# Fitting a helical minibinder to a DUF695 protein

The site on this target, a DUF695 domain-containing protein from Gammaproteobacteria, poses a problem of mixed chemistry. Its strands, loops and neighboring helix place aromatic and aliphatic side chains among charged and polar ones, so a binder has to cover greasy surface while compensating any polar group that it takes out of water.

Target sequence: MSSKFVIPEPSYQVIHREDMGAKVYAAVNTTLATFEDEPRKLYAWQLSLILKLDTEDEQGLTLPEEAKEIEPFCQQLDVDLRAGGNAVPLARITWNKTRELLFRVYNPVQADELIKSIIEADTTPRPFSYTIDPDEDWKMSEVYLKSFR

Starting minibinder, 92 residues: MKKVKKLFKEAIKLLKLLIYKYSDDEEKFEEVFQKFIEVYKEFKEELKKAKDIKDDEKDLMINRIYHLLRYILYNNAFQSDEVKEIIKKLMQ

The predicted pose of the binder on its target:
């Protein structure tokens, strides 16, 4: 059974702006803006994981010491969620002392089981919450992708 | 405790209705947005009283609501300055 779709390598562009009095720093995977309708229907779920952070500089960025502490977790989560082509990274958003990690997901049960195992291992550097929501029309992603069309 | 989580789920539900269902229906959007404001105010009052919920969990609930409010500001085609100002005040 041959696949019609090969997941492109991520290509991140940075948006830096101010929303509701707080700086937003978003790294957006712009390759998702090129997805045609059929691949978009495959990744019909949006995963949002929000980390609570302790620091914020004048530009809305996390101070270097905290960033160094959380980055290995974010990188490993990215690798694990994407395993087997189950997810495509959408964006990483730093805003108002939070970091939101966004993914488009094919199999939400697989992603949910992965994150539950992380919670059970109790190895996360910061408190976090997550949701996995159906979003067949990509409405929740469009706010980030429309700037690159 | 259970009241807080029920109000939280209702707040999230109303925000998702604004995003997915009523984003192109100004009259219904305003109706649901007013309901959200009422629910959110009660949620915040009950959250302040809740002693069985850790501060980190409270912050995560608020952060989730804030991220959805930010999304509404970005993705609402008929969003008025009045709605924007109300959202900004809710996040104060």
């Amino acid at each position: 059974m041959s696949s019609k779709f090969v997941i492109p390598e991520p290509s991140y562009q940075v948006i830096h702006r101010e929303d509701m009095g707080a700086k937003v720093y978003a790294a957006v995977n712009t390759t998702l803006a090129t997805f045609e309708d059929e691949p978009r229907k495959l990744y019909a779920w949006q995963l949002s994981l929000i980390l609570k952070l302790d620091t914020e500089d004048e530009q809305g960025l996390t101070l270097p010491e905290e960033a160094k502490e959380i980055e290995p977790f974010c990188q490993q989560l990215d690798v694990d969620l994407r395993a087997g082509g189950n997810a495509v990274p959408l964006a990483r958003i730093t805003w108002n002392k939070t970091r939101e990690l966004l993914f488009r997901v094919y199999n939400p049960v697989q992603a949910d089981e992965l994150i539950k195992s992380i919670i059970e291992a109790d190895t996360t550097p910061r408190p976090f919450s997550y949701t996995i929501d159906p979003d067949e029309d990509w409405k929740m992603s469009e706010v980030y992708l429309k700037s690159f069309r | 405790m259970k009241k807080v989580k029920k109000l939280f789920k209702e707040a999230i539900k109303l925000l998702k209705l604004l995003i997915y269902k009523y984003s192109d229906d100004e009259e219904k959007f305003e109706e649901v947005f007013q309901k959200f404001i009422e629910v959110y105010k009660e949620f915040k009052e009950e959250l302040k009283k809740a002693k069985d919920i850790k501060d980190d969990e409270k912050d995560l609930m608020i952060n989730r609501i804030y991220h959805l409010l930010r999304y509404i500001l970005y993705n609402n085609a008929f969003q008025s300055d009045e709605v924007k100002e109300i959202i900004k005040k809710l996040m104060q």

All structures and changes in binding described here were predicted by computation, and none was confirmed by measurement.

Binder helix 3 supplied most of the starting interface, with helices 1 and 4 contributing the rest. Each variant was made from the best design so far, called the reference, and compared with it.

## D59L+R70P+Y74F

The predicted effect of D59L+R70P+Y74F on binding was a large reduction. In the reference, binder Asp59 and Arg70 formed salt bridges with target Lys52 and Glu100, respectively, and binder Tyr74 hydrogen-bonded to target Asp19. The substitutions removed the groups responsible and put a proline inside helix 3, where it could distort the backbone. The variant could not be placed reliably on the target, so these causes could not be separated.

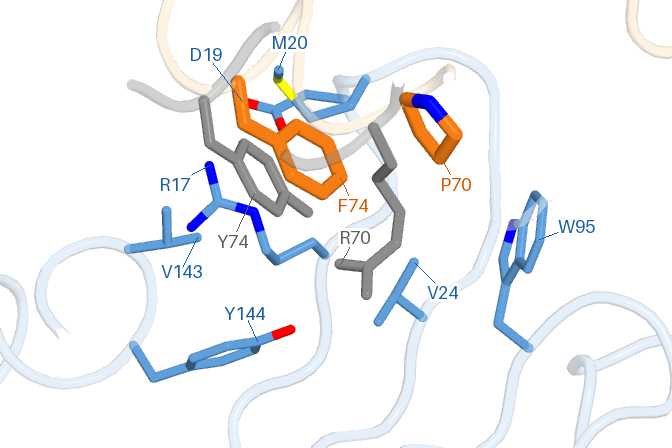
Y74F and R70P near target Asp19, Met20, Trp95 and Tyr144, with old side chains in gray, new ones in orange and target residues in blue. Dashes in these pictures mark polar contacts in a single prediction; only those that persist from model to model count as bonds in the text.

## R64F+R70L+M91L

Under R64F+R70L+M91L, the interface was predicted to become much weaker. Binder Arg64 had reached from helix 3 to the target's strands, hydrogen-bonding to the side chains and backbone of Ser48 and Ser129. No dependable model of the complex emerged, but phenylalanine and leucine cannot reproduce the arginines' polar bonds. Any effect of M91L, in helix 4, was obscured.

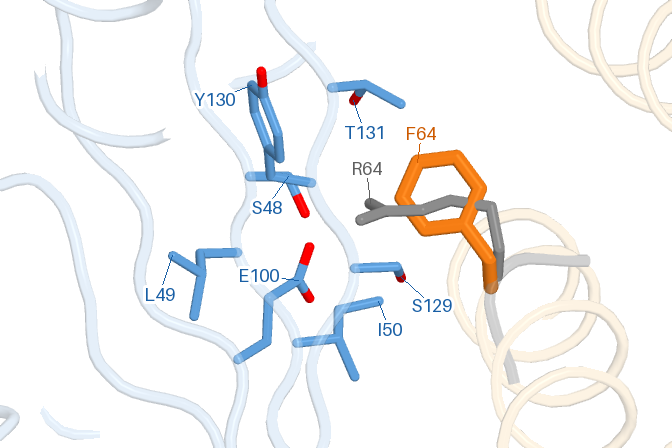
R64F beside target Ser48, Ile50, Ser129 and Thr131.

## D56M+R64Q+K88L

D56M+R64Q+K88L was predicted to weaken binding greatly, and its binding geometry was uncertain. Methionine could not maintain the salt bridge from binder Asp56, in helix 3, to target Lys52. Glutamine at 64 was still polar, but probably lacked arginine's reach. Binder Lys88 had simply rested against target Met20.

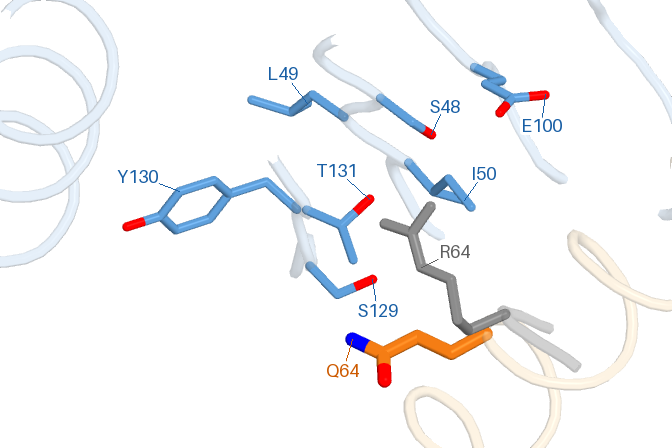
R64Q with target Ser48, Ile50, Glu100 and Ser129.

## L17I+K88V

Judged against the reference, the computed effect of L17I+K88V was about neutral. Neither leucine nor isoleucine at binder position 17, in helix 1, made a persistent target contact. In helix 4, Val88 lay against target Met20 as lysine had, suggesting that this contact needed no charge. The starting design remained the reference.

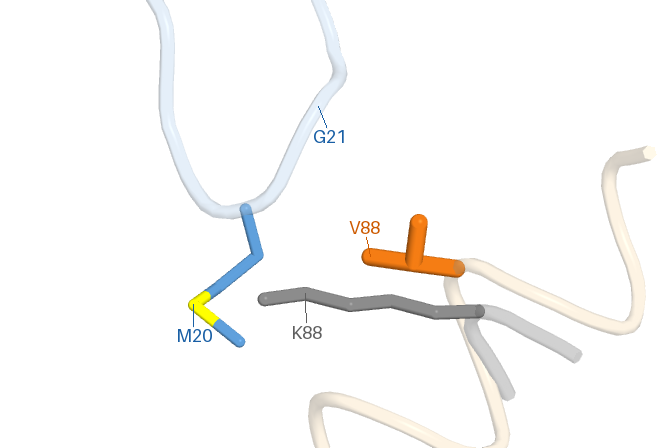
K88V next to target Met20 and Gly21.

## Y71D+Y74M+M91L

Under Y71D+Y74M+M91L, the modelled interface became stronger. Binder Tyr71 had hydrogen-bonded to the backbone of target Lys139 and Met140, whereas Asp71 bonded to target Tyr144. Binder Met74 gave up tyrosine's contacts with target Arg17 and Asp19 and settled among Met20, Val143 and Tyr144, a largely nonpolar patch that plausibly suited a flexible thioether. Binder Leu91 kept contact with target Trp95 but not Met20.

The gain came even though binder Ile19 lost its hold on target Lys139 and Met140, and binder Lys88 left target Met20. No substitution could be credited alone, and all three were carried forward in the new reference.

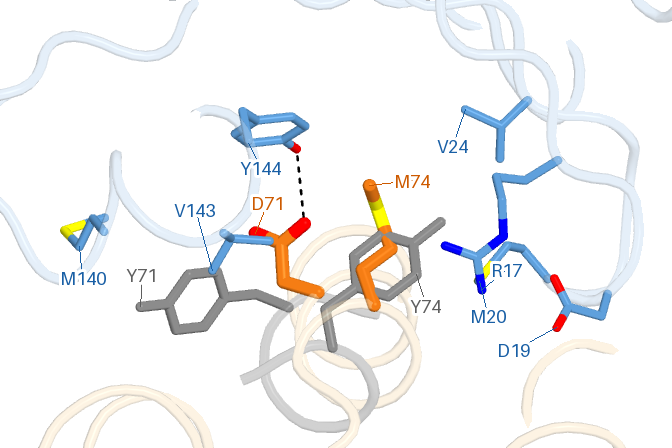
Y74M and Y71D among target Asp19, Met20, Met140, Val143 and Tyr144.

## I19K+Y66F+L91H

I19K+Y66F+L91H weakened predicted binding. Binder His91 left target Trp95 for contact with Met20 and a hydrogen bond to Asn96. Binder Phe66 touched both target Trp95 and Met20, while binder Lys19 only grazed target Met140. Binder Met74 also lost target Met20, which gained a contact with binder Ile87. The new contacts may have been a poor exchange for the original packing of Leu91 and Met74.

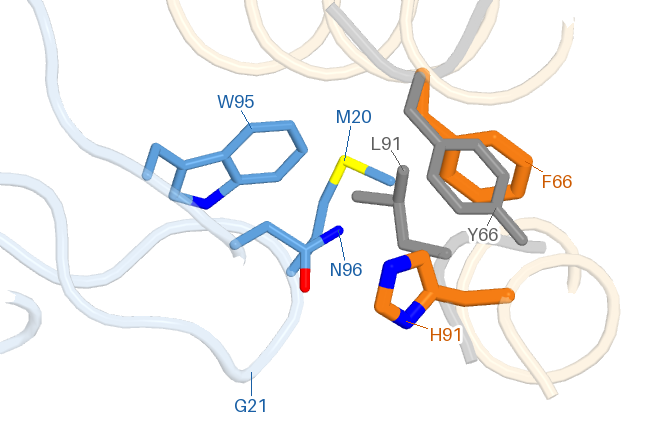
L91H and Y66F around target Met20, Trp95 and Asn96.

## R64Y+R70N+N75V

The predicted effect of R64Y+R70N+N75V was a large loss of binding, with no trustworthy placement on the target. Binder Asn75 had only brushed target Lys146, so the likelier cause was removal of the arginines that engaged target Ser48, Ser129, Glu100 and Tyr144.

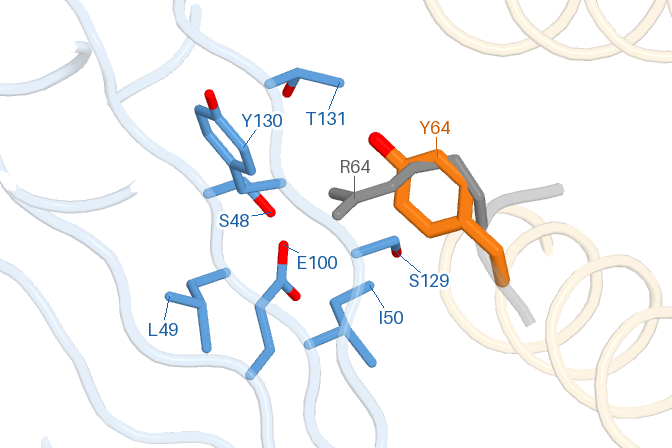
R64Y beside target Ser48, Ile50, Ser129 and Thr131.

## R64W+N75E

Under R64W+N75E, the interface was predicted to become weaker. Binder Trp64 covered target Ser48, Ile50 and Ser129 through Thr131, and kept a hydrogen bond to Ser129, but lost arginine's bonds to Ser48 and the backbone. Binder Glu75 gained a salt bridge and a backbone hydrogen bond with target Lys146. Apparently, broad packing and a new ion pair did not make up for arginine's polar network.

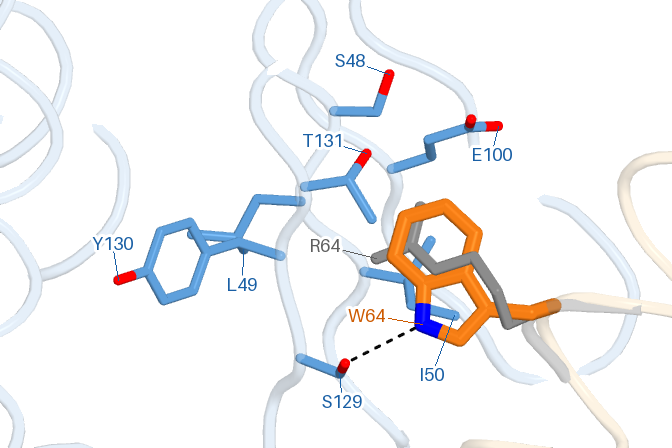
R64W with target Ser48, Ile50, Ser129, Tyr130 and Thr131.

## K16M+L60E+D71S

K16M+L60E+D71S sharply weakened computed binding, and the bound arrangement could not be established. K16M removed the charge through which helix 1 paired with target Asp133, and D71S shortened the partner of target Tyr144. L60E put a carboxylate where leucine had lain against target Pro127 and Phe128, probably a costly place to shed water. Any of these could have contributed.

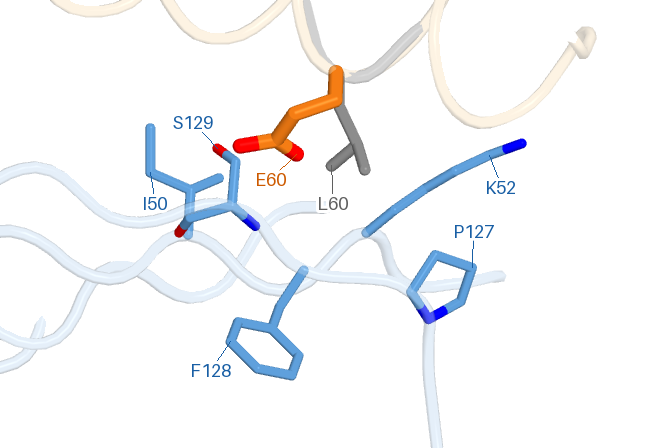
L60E near target Pro127, Phe128 and Ser129, with the variant superimposed on the earlier design's pose.

## D71G+N75S

The effect of D71G+N75S on predicted binding was a large reduction. Binder Gly71 lost the hydrogen bond to target Tyr144 and scarcely reached Val143, while binder Ser75 remained as peripheral as asparagine had been. Glycine also tends to destabilize helices, which may have compounded the loss. A new contact between binder Lys16 and target Met140 did not compensate.

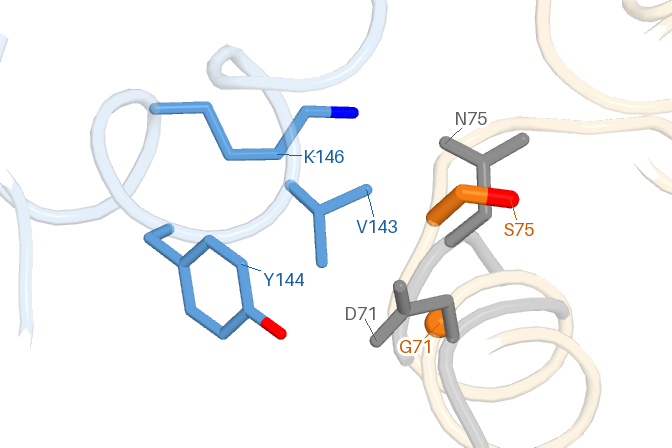
N75S and D71G beside target Val143, Tyr144 and Lys146.

## L60V+R70Y

Under L60V+R70Y, the modelled interface became much weaker. Binder Val60 still met target Pro127 and Phe128 and added Ser129, so suspicion fell mainly on position 70. There, tyrosine hydrogen-bonded to target Asp19 and lay against Met20, Val24 and Trp95, but gave up the Glu100 salt bridge and the Tyr144 hydrogen bond. Binder Met74 again lost target Met20.

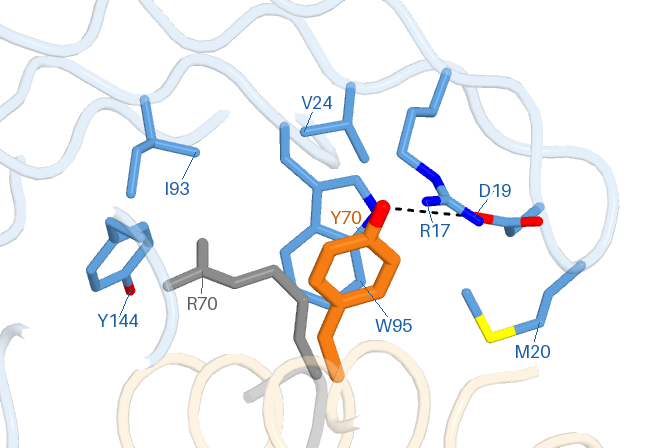
R70Y among target Asp19, Met20, Val24, Trp95 and Tyr144.

## I19V+R70N+D71Q

I19V+R70N+D71Q was predicted to weaken binding. Binder Val19 stayed marginal, and binder Gln71 preserved the hydrogen bond to target Tyr144 while adding contact with Val143. Binder Asn70 still touched target Trp95 but no longer bonded to Glu100 or Tyr144, again suggesting that arginine's length and charge mattered.

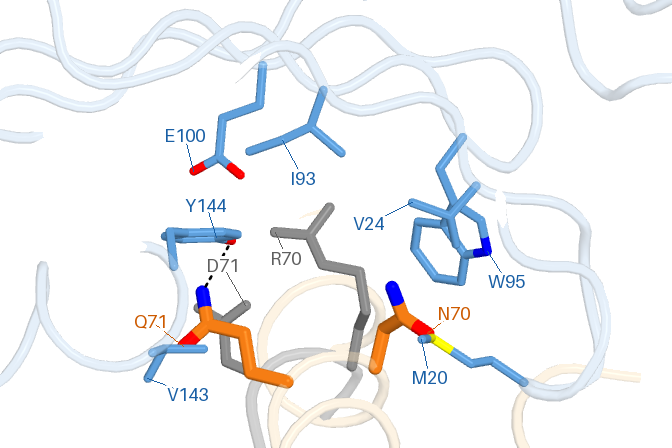
R70N and D71Q with target Trp95, Glu100, Val143 and Tyr144.

## D59R+L91V

Against the reference, the computed effect of D59R+L91V was a large drop in binding. Binder Arg59 still lay against target Lys52, but like charges now replaced a salt bridge. The shorter binder Val91 touched target Met20 instead of Trp95. Elsewhere, binder Arg64 lost target Thr131 and binder Met74 lost target Met20, although other residues moved in around that methionine. Repulsion and repacking may both have contributed.

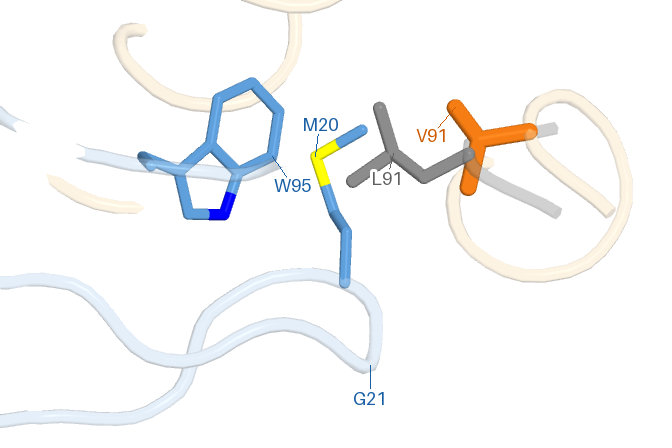
L91V near target Met20, Gly21 and Trp95.

## D55Q+Y66K

Under D55Q+Y66K, the interface was predicted to become stronger. Both positions were in binder helix 3. Residue 55 had no lasting target contact before or after, and Lys66 lay against target Trp95 as tyrosine had. Binder Arg70 gained contact with target Val24, and binder Leu91 with target Met20.

Lysine can lay its methylenes along an indole and offer a cation–π interaction, and both substitutions made the binder more positive. The contacts did not establish whether either effect was responsible. This variant became the reference.

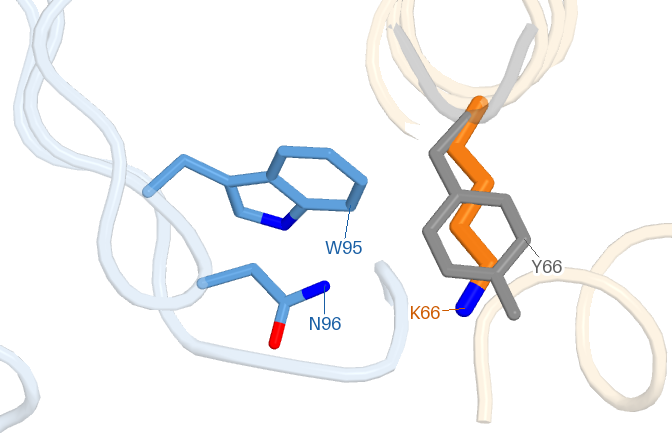
Y66K beside target Trp95 and Asn96.

## N63M+R64I

N63M+R64I weakened predicted binding. In helix 3, binder Met63 added target Ile50 and Lys52 to the Thr98 contact that asparagine had made. Binder Ile64, however, merely touched target Ser129, with none of arginine's hydrogen bonds. The salt bridge from binder Asp56 to target Lys52 also disappeared, as did binder Tyr20's contacts with target Pro134 and Asp135. Added nonpolar contact seemingly failed to cover the polar losses, and the reference was kept.

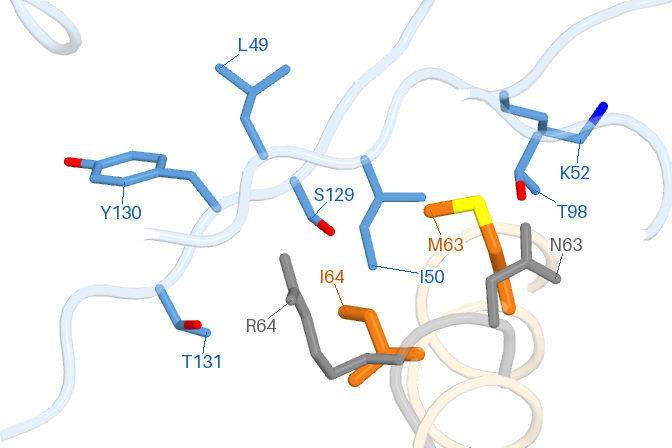
R64I and N63M with target Ile50, Lys52, Thr98 and Ser129.

## D55Q+Y66K+Y71D+Y74M+M91L

The best design overall carried these five substitutions. It was predicted to bind far better than the starting design, and its interface was modelled with confidence.

Final sequence: MKKVKKLFKEAIKLLKLLIYKYSDDEEKFEEVFQKFIEVYKEFKEELKKAKDIKQDEKDLMINRIKHLLRDILMNNAFQSDEVKEIIKKLLQ

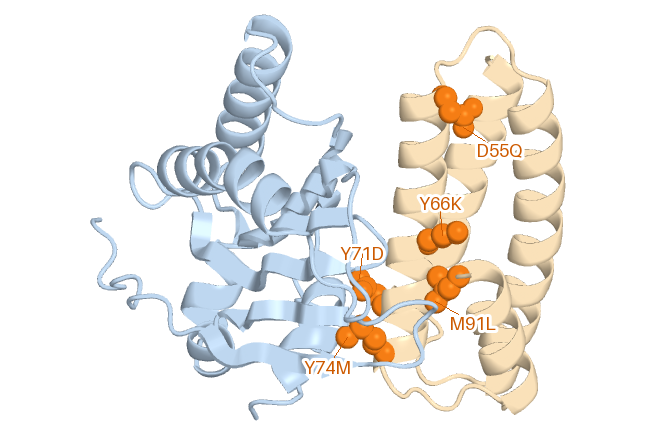
The final complex, with the target in pale blue, the binder in pale orange and side chains that differ from the start as orange spheres.

## What this target wants from a binder

Because substitutions always came in groups, preferences at single positions remain inferences. The predictions most consistently favored arginines at binder positions 64 and 70, the first bonding to target Ser48 and Ser129, the second to target Glu100 and Tyr144. Every variant that replaced either fared worse, whether the replacement was aromatic, aliphatic or a neutral amide.

Around them, the predictions favored acidic binder residues at 56 and 59 facing target Lys52, a nonpolar residue at 60 against target Pro127 and Phe128, and a hydrogen-bonding side chain at 71 for target Tyr144. Binder Met74, Leu91 and Lys66 together suited the nonpolar surface formed by target Met20, Trp95 and Val143. Binder Lys16 kept its salt bridge to target Asp133, while binder Tyr20 and His67 made substantial contacts but were never varied. Binder positions 17 and 88 tolerated the substitutions tried.

The predictions argued against proline or glycine in helix 3, a positive charge opposite target Lys52, a carboxylate at binder position 60, and trading the arginines' polar bonds for extra packing.